Interviewer: The target is a thioesterase domain-containing protein from Gammaproteobacteria, possibly just one domain of it: MSDNQNDTNTNTDTSIIPEGFTGSGYAPFSKHIGPFVYKKETDSEGNVQGSVGVVMTETHIGGNNRGHGGLMLTILDEAMGMTAALQKGGQPVVTLSMHSNFIAGTTPGQFLRATGTITQTTATVAFVEGKAWCGDTLVGSASGVWKYLRKRDK

The starting design is a 94-residue minibinder: MTQEEIIEKMAEAQRALFAADGDKPPAFDREILAELVERMQAAIEEARAQGDSPDVDALEYRADELQEALDNPDDEALLERVLGGVQYYLFLLS

Modelled complex:
Amino acid sequence: MSDNQNDTNTNTDTSIIPEGFTGSGYAPFSKHIGPFVYKKETDSEGNVQGSVGVVMTETHIGGNNRGHGGLMLTILDEAMGMTAALQKGGQPVVTLSMHSNFIAGTTPGQFLRATGTITQTTATVAFVEGKAWCGDTLVGSASGVWKYLRKRDK
Amino acid sequence: MTQEEIIEKMAEAQRALFAADGDKPPAFDREILAELVERMQAAIEEARAQGDSPDVDALEYRADELQEALDNPDDEALLERVLGGVQYYLFLLS
């Protein structure tokens, strides 16, 4: 018998998390709406990518009995920002802009994941595209700009 | 000190923080953090002698964050936020 306590999203079914995803939210917001898991990947051309995932539960539902659009935005933002940071050795970033498309709905029991892809970087910003999936189904996409934070910007 | 050694020392500090349930860092965490800042500064100096790179900027940002937490020892929330950022940084490098 499972040792469930009839509680909350802490009863998340982790058996559906793909290999290589690990960790948990590192910031208070990510801990609150997650728990998120993270994976560092490399594309077919050797470029580093950040991926962020969450096992969808009842706590992620918005109106219409589907995953909240804000959760989609958050997971895309985190994956794209992680990818920007990875491009420069873990350099911290902040989001300047993001435009997104909500392509398909999500439901509890699915593993929602997003991955970023660098379009271009400069000394101060990264241009990033992102996509989100449940299984093989594309559920969202985005593009945006992140600013690299430096000591001299304080 | 190598980047791998810095990462291991940071992981030790993080494990000690989590063992205390994240309420207050043990006193030895501040000594570990001060040593880590010194080692990061030394690594920064060495790397800049070889030219600019994103790794140097990331280390400098993290060193500055740690130093700010050390300079404000009564601000437990600041220390926890800085260690969270360092935890993420270590994950990205792992």
């Amino acid at each position: 018998m499972s040792d469930n306590q009839n509680d909350t999203n802490t009863n998340t079914d982790t058996s559906i998390i793909p290999e290589g995803f690990t960790g948990s939210g590192y910031a208070p917001f990510s801990k609150h709406i997650g728990p998120f898991v993270y994976k560092k990947e490399t594309d077919s051309e050797g470029n580093v990518q950040g991926s962020v995932g969450v096992v969808m539960t009842e706590t992620h539902i918005g109106g219409n009995n589907r995953g909240h659009g804000g959760l989609m935005l958050t997971i895309l933002d985190e994956a794209m920002g992680m990818t920007a940071a990875l491009q420069k050795g873990g350099q911290p970033v902040v989001t300047l802009s993001m435009h997104s498309n909500f392509i398909a709905g999500t439901t509890p029991g699915q593993f929602l994941r997003a991955t970023g892809t660098i379009t271009q970087t400069t000394a101060t910003v990264a241009f990033v595209e992102g996509k989100a999936w449940c299984g093989d189904t594309l559920v969202g996409s985005a593009s945006g700009v992140w600013k690299y934070l430096r000591k001299r910007d304080k | 000190m190598t980047q791998e050694e810095i990462i291991e020392k940071m992981a030790e500090a993080q494990r000690a923080l989590f063992a205390a349930d994240g309420d207050k860092p043990p006193a030895f965490d501040r000594e570990i953090l001060a040593e880590l800042v010194e080692r990061m500064q030394a690594a920064i100096e060495e790397a800049r002698a070889q030219g600019d790179s994103p790794d140097v900027d990331a280390l400098e940002y993290r060193a500055d964050e740690l130093q700010e937490a050390l300079d404000n020892p009564d601000d437990e929330a600041l220390l926890e936020r800085v260690l969270g950022g360092v935890q993420y940084y270590l994950f990205l490098l792992s």

How does it sit?

Designer: All structures and binding effects here are computed, not measured. Two binder helices meet the target. Helix 3 runs past target residues Lys88, Gln91, Pro92 and the tail from Leu149 to Lys154, with binder Asp57 forming a salt bridge to target Arg150. Helix 4 lays Gln87, Tyr88, Phe91 and Leu92 against a largely hydrophobic patch that includes target Tyr26, Tyr38, Met82 and Leu86.

Interviewer: Take each candidate against the best design so far. How does the binder substitution Asp23→Glu alter recognition?

Designer: Predicted recognition worsens sharply. This loop residue has no stable target contact, yet with glutamate the binder cannot be placed reliably. The contacts don't explain why.

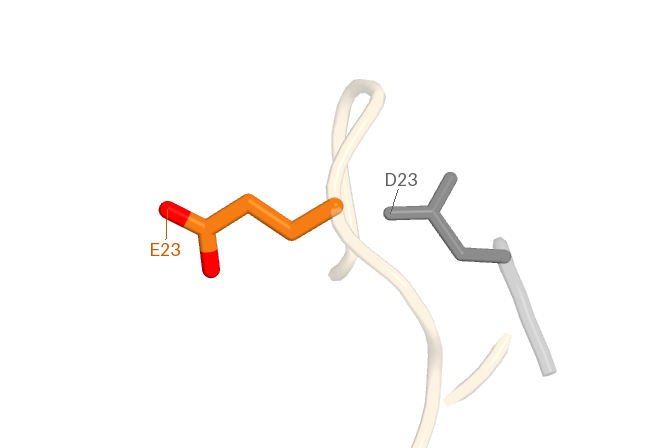
Asp23→Glu overlaid on the earlier pose, with the old side chain gray, the new one orange, and no target residue (blue elsewhere) near enough to draw. Here and below, any dashes link polar atoms that lie close in one sampled model; the description keeps to bonds found in a majority of the models.

Interviewer: Does Arg62→Ala with Glu68→Gln make a better binder?

Designer: No, a far poorer one is predicted, with no dependable pose. In helix 3, Arg62 only grazes target Gly90 and Pro92, and Glu68 has no lasting contact. Their charges might support the binder's own fold, but neither substitution can be singled out.

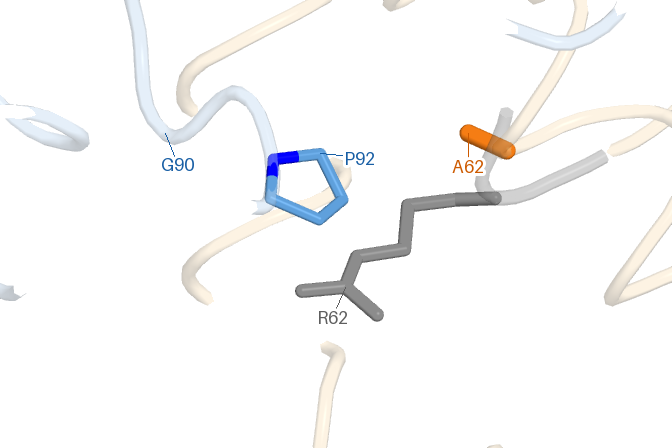
Arg62→Ala overlaid on the earlier pose, beside target Gly90 and Pro92.

Interviewer: Would Ile32→Thr with Glu65→Asp help or hurt?

Designer: They are predicted to help, and both carry forward. Position 32, in helix 2, stays out of contact. In helix 3, Asp65 forms a salt bridge to target Lys154 that glutamate lacks, perhaps because the shorter chain positions the charge better. Binder Tyr61 and Phe91 also gain backbone hydrogen bonds to target Lys154 and Lys40, respectively. Credit belongs to the pair.

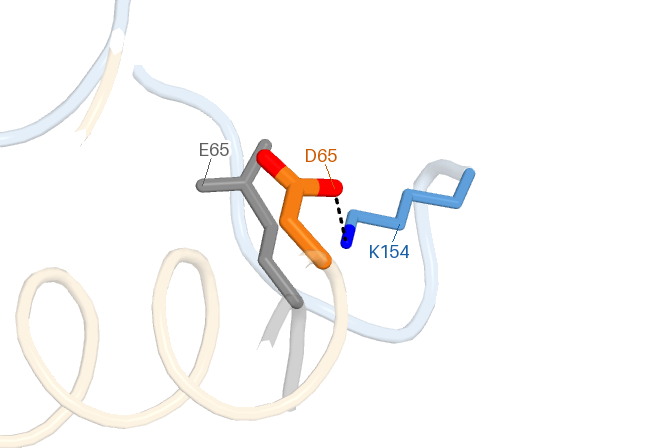
Glu65→Asp with target Lys154.

Interviewer: Is Glu80→Leu a gain or a loss?

Designer: Seemingly a wash in the prediction, so glutamate stays. This helix 4 residue only brushes target Lys31, and leucine finds no consistent partner, so little changes at the interface.

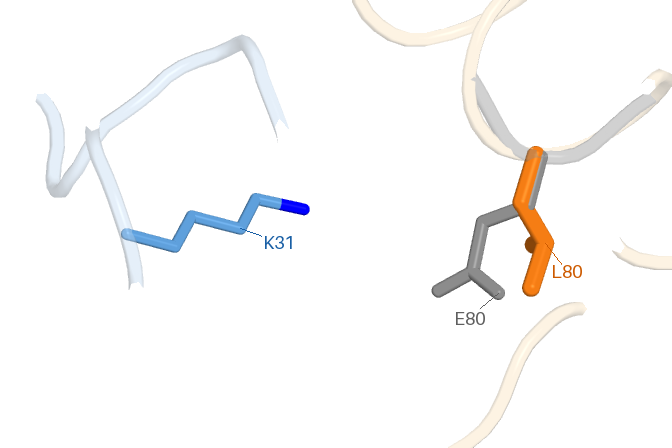
Glu80→Leu with target Lys31.

Interviewer: What does Ala27→Asp do to binding?

Designer: It enhances predicted binding and is kept. Neither residue holds a target contact from this loop, and binder Tyr61's hydrogen bond and Asp64's packing with target Lys154 actually drop out. The contacts don't account for the gain.

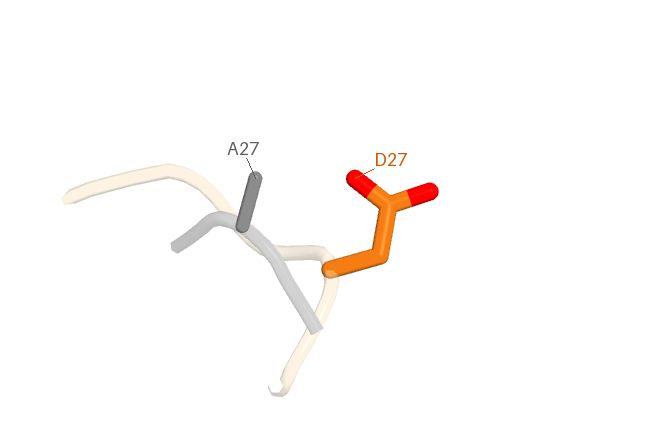
Ala27→Asp, with no target residue near enough to draw.

Interviewer: With Glu80→Asp, does binding drop?

Designer: No, predicted binding climbs, and this becomes the best design so far. Neither acid makes a stable target contact from this helix 4 position. Since leucine is neutral here, the benefit seems particular to aspartate, for reasons the contacts don't reveal.

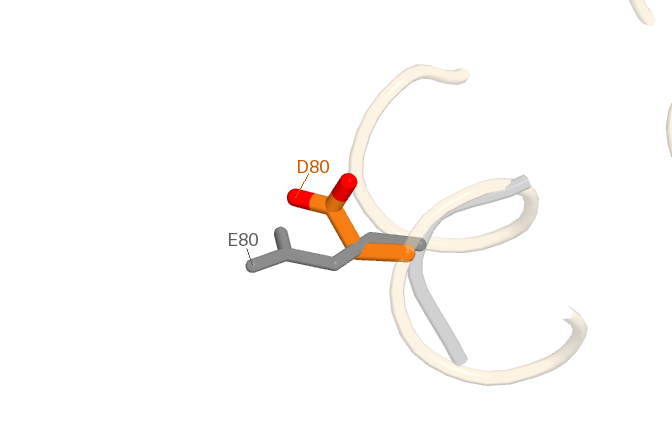
Glu80→Asp, with no target residue within drawing range.

Interviewer: How does Phe91→Lys alter recognition?

Designer: It worsens in the model. The helix 4 phenylalanine packs against target Tyr26, Tyr38, Lys40 and Met82, with a backbone hydrogen bond to Lys40. Lysine keeps the tyrosines and hydrogen-bonds to target Thr22, but loses Lys40 and Met82. Both binder salt bridges to target Lys154 also go. A slender charged chain probably fills this patch less well than a ring.

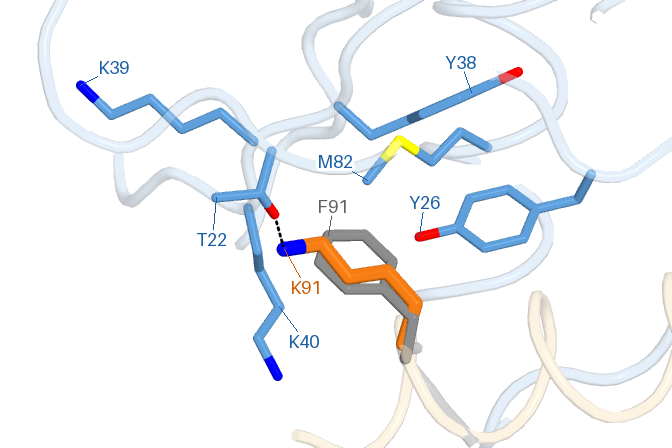
Phe91→Lys among target Thr22, Tyr26, Tyr38, Lys40 and Met82.

Interviewer: Is the Pro54→Glu candidate a better binder?

Designer: No, it is predicted to be much poorer. The helix 3 proline rests against target Lys88, whereas glutamate hardly reaches it despite the opposite charge. A backbone hydrogen bond from binder Ala58 to target Gln91 doesn't compensate. Proline's compact, rigid ring may be what fits.

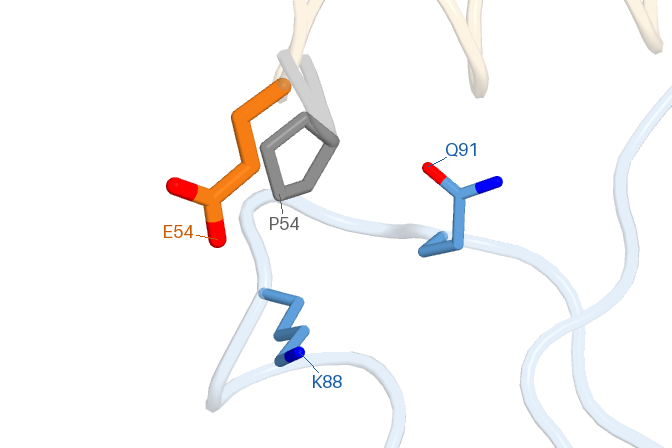
Pro54→Glu with target Lys88 and Gln91.

Interviewer: Would Phe91→Pro help or hurt?

Designer: It is expected to hurt badly, leaving no reliable pose. Proline removes the aromatic ring from the target patch and, lacking a backbone NH, probably distorts helix 4 as well.

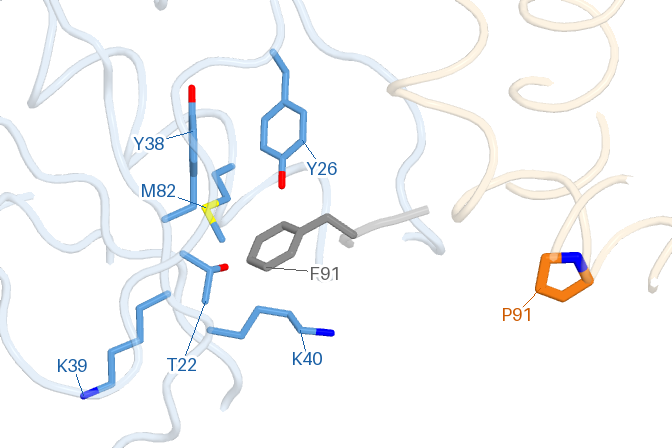
Phe91→Pro overlaid on the earlier pose, near target Tyr26, Tyr38, Lys40 and Met82.

Interviewer: Is Glu60→Asn with Leu92→Ala a gain or a loss?

Designer: A large predicted loss. In helix 3, Asn60 keeps little of glutamate's packing on target Lys151. In helix 4, Leu92 covers target Met82, Leu86 and Gly90 and makes a backbone hydrogen bond to Lys40, while alanine meets only Tyr38. Binder Leu93 takes over Leu86 and Gly90, suggesting a shifted pose. Either substitution could be responsible.

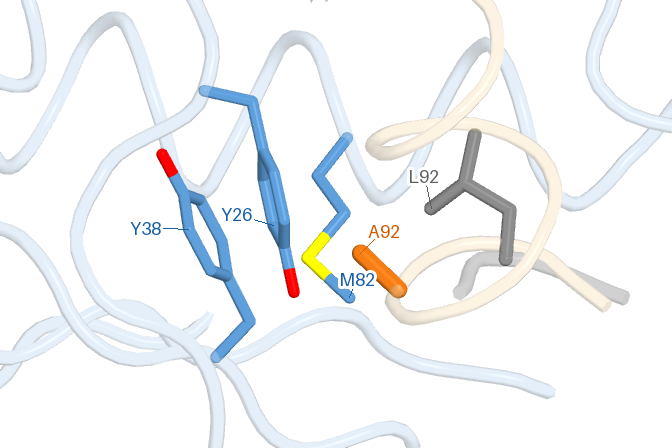
Leu92→Ala with the old binder overlaid on the new pose, near target Tyr26, Tyr38 and Met82.

Interviewer: What does Arg81→His do?

Designer: It severely impairs predicted binding. Arginine reaches from helix 4 to lie against target Pro28, which the shorter histidine only skims, and binder Tyr88 loses target Tyr38. Length seems to matter at this edge.

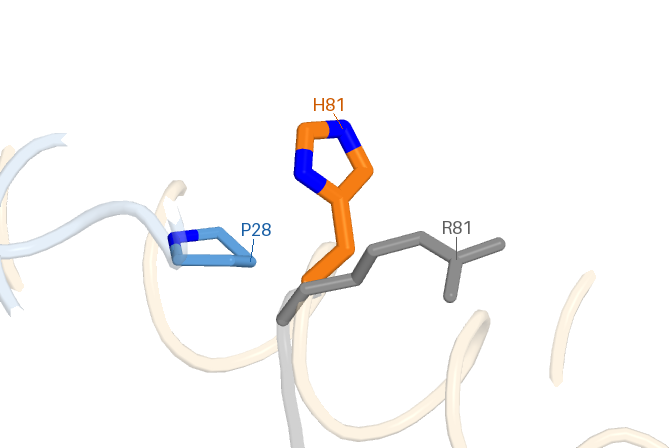
Arg81→His with target Pro28.

Interviewer: Does binding drop with Tyr89→Val?

Designer: Yes, steeply, in the prediction. The helix 4 tyrosine lies on target Gly90, where the lack of a side chain leaves backbone open to a flat ring. Valine scarcely reaches it, and its branching is less suited to a helix. Binder Asp57 also loses its packing on target Arg150.

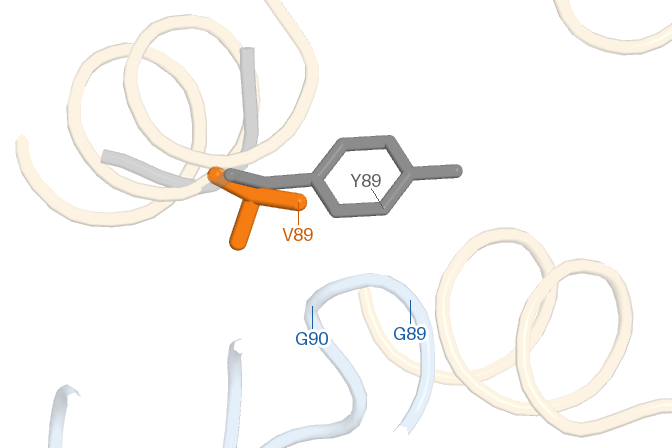
Tyr89→Val with target Gly89 and Gly90.

Interviewer: How does Gln87→Leu alter recognition?

Designer: Modelled recognition becomes far worse. Glutamine in helix 4 packs against target Tyr26, but leucine makes no lasting contact. Binder Tyr61 also trades target Arg150 and Lys154 for Lys151 and Arg152. This spot may need glutamine's reach or polar tip.

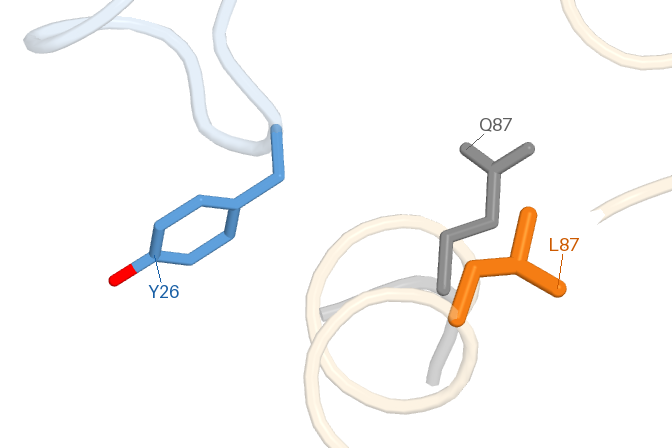
Gln87→Leu with target Tyr26.

Interviewer: Does Pro54→Trp with Phe91→Ser make a better binder?

Designer: No, a much poorer one by prediction. Tryptophan loses proline's contact with target Lys88, serine just grazes target Tyr26 and Lys40, and binder Ser94 loses a hydrogen bond to Lys40. Both positions give up packing, so the blame can't be divided.

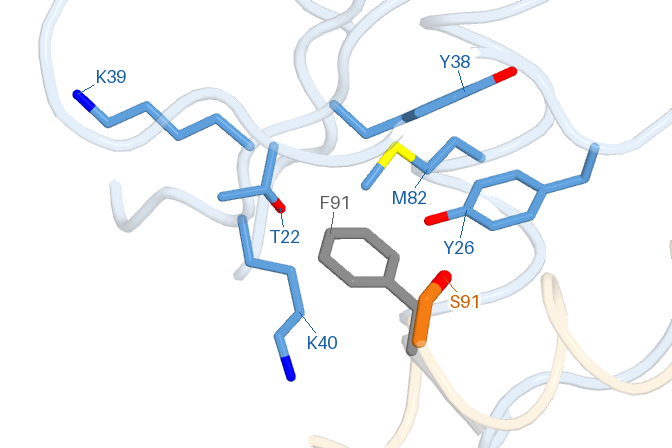
Phe91→Ser near target Tyr26, Tyr38, Lys40 and Met82.

Interviewer: Would Thr32→Leu help or hurt?

Designer: It is predicted to hurt greatly. Neither residue has a stable target contact, though binder Tyr88 loses target Tyr38. The effect is presumably indirect, perhaps through how helix 2 supports the binding helices.

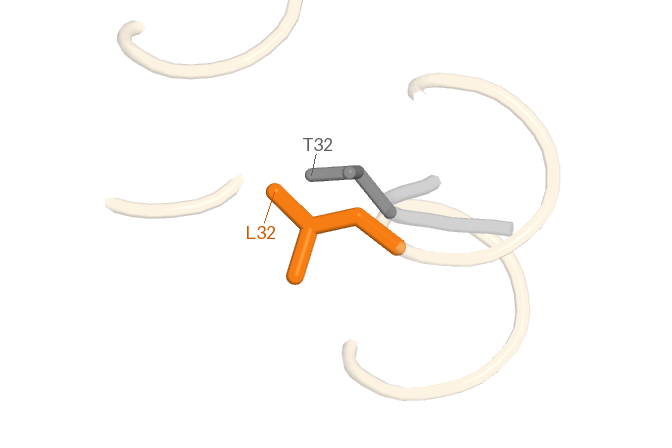
Thr32→Leu, with no target residue near enough to draw.

Interviewer: Is Leu92→Arg a gain or a loss?

Designer: A heavy loss in the model. Arginine gives up leucine's contacts with target Met82, Leu86, Gly90 and Lys40 and lies against Tyr38 instead. Helix 3 gains salt bridges to target Arg152 but loses Asp64's to Lys154. As with alanine, the hydrophobic fit disappears, which probably explains the result.

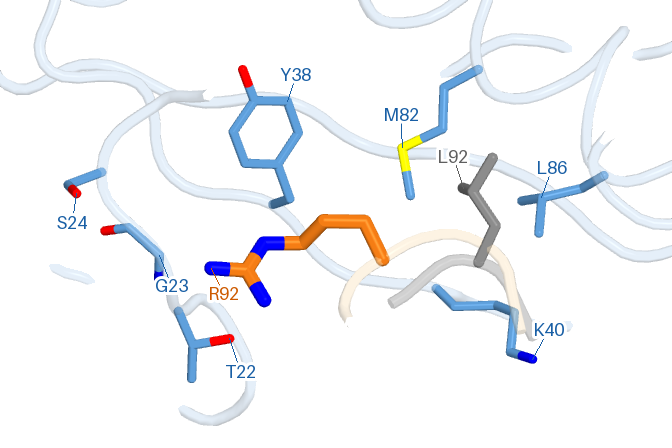
Leu92→Arg near target Tyr38, Lys40, Met82 and Leu86.

Interviewer: What do Tyr89→His and Phe91→Leu do together?

Designer: They impair predicted binding. Histidine stays on target Gly90 and adds a hydrogen bond to the backbone of Gly89. Leucine keeps target Tyr26 and Tyr38 but loses Lys40 and Met82, and binder Asp64 loses its salt bridge to target Lys154. The smaller residue at 91 is a plausible cause, though it isn't isolated.

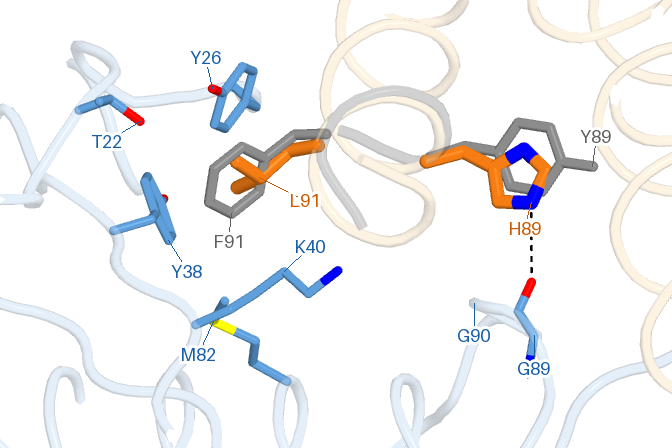
Phe91→Leu and Tyr89→His with target Tyr26, Tyr38, Lys40, Met82, Gly89 and Gly90.

Interviewer: Does binding drop with Asp57→Gln and Phe91→Gln?

Designer: Yes, a large drop is predicted. Binder Gln57 still lies against target Arg150 and hydrogen-bonds to target Gln91, but without a charge it forms no salt bridge. Binder Gln91 keeps target Tyr38 and hydrogen-bonds to Tyr26 and the Ser24 backbone, yet loses Lys40 and Met82. The new hydrogen bonds apparently can't repay the combined losses.

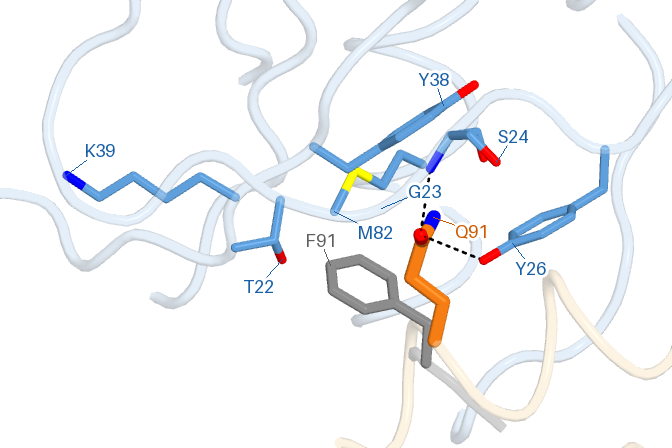
Phe91→Gln near target Ser24, Tyr26, Tyr38 and Met82.

Interviewer: Which design is best overall?

Designer: The one carrying Ala27→Asp, Ile32→Thr, Glu65→Asp and Glu80→Asp. It is predicted to bind far better than the start, with a confidently modelled interface: MTQEEIIEKMAEAQRALFAADGDKPPDFDRETLAELVERMQAAIEEARAQGDSPDVDALEYRADDLQEALDNPDDEALLDRVLGGVQYYLFLLS

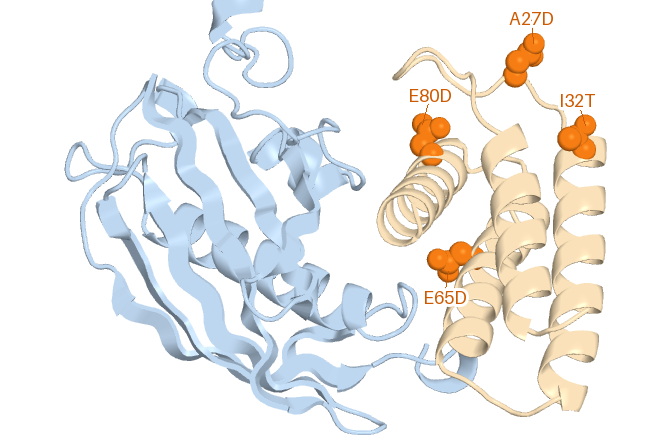
The final complex, with the target pale blue, the binder pale orange and side chains that differ from the start as orange spheres.

Interviewer: What does this target want from a binder?

Designer: The predictions favor a close hydrophobic fit from helix 4: an aromatic Phe91 against target Tyr26, Tyr38, Lys40 and Met82, and Leu92 over Met82, Leu86 and Gly90. Around them belong the rings of binder Tyr88 and Tyr89 and the long side chains of Arg81 and Gln87.

On helix 3, they favor compact Pro54 against target Lys88, and Tyr61 with acidic neighbors along the target's basic tail: Asp57 for Arg150, Glu60 for Lys151, and Asp64 and Asp65 for Lys154. Away from direct contact, they prefer aspartate at binder positions 23, 27 and 80 and threonine at 32, for unclear reasons.

They argue against shrinking or charging the hydrophobic anchors, putting proline at 91, or trading packing for extra hydrogen bonds. Even residues that make no target contact cannot be assumed free to change.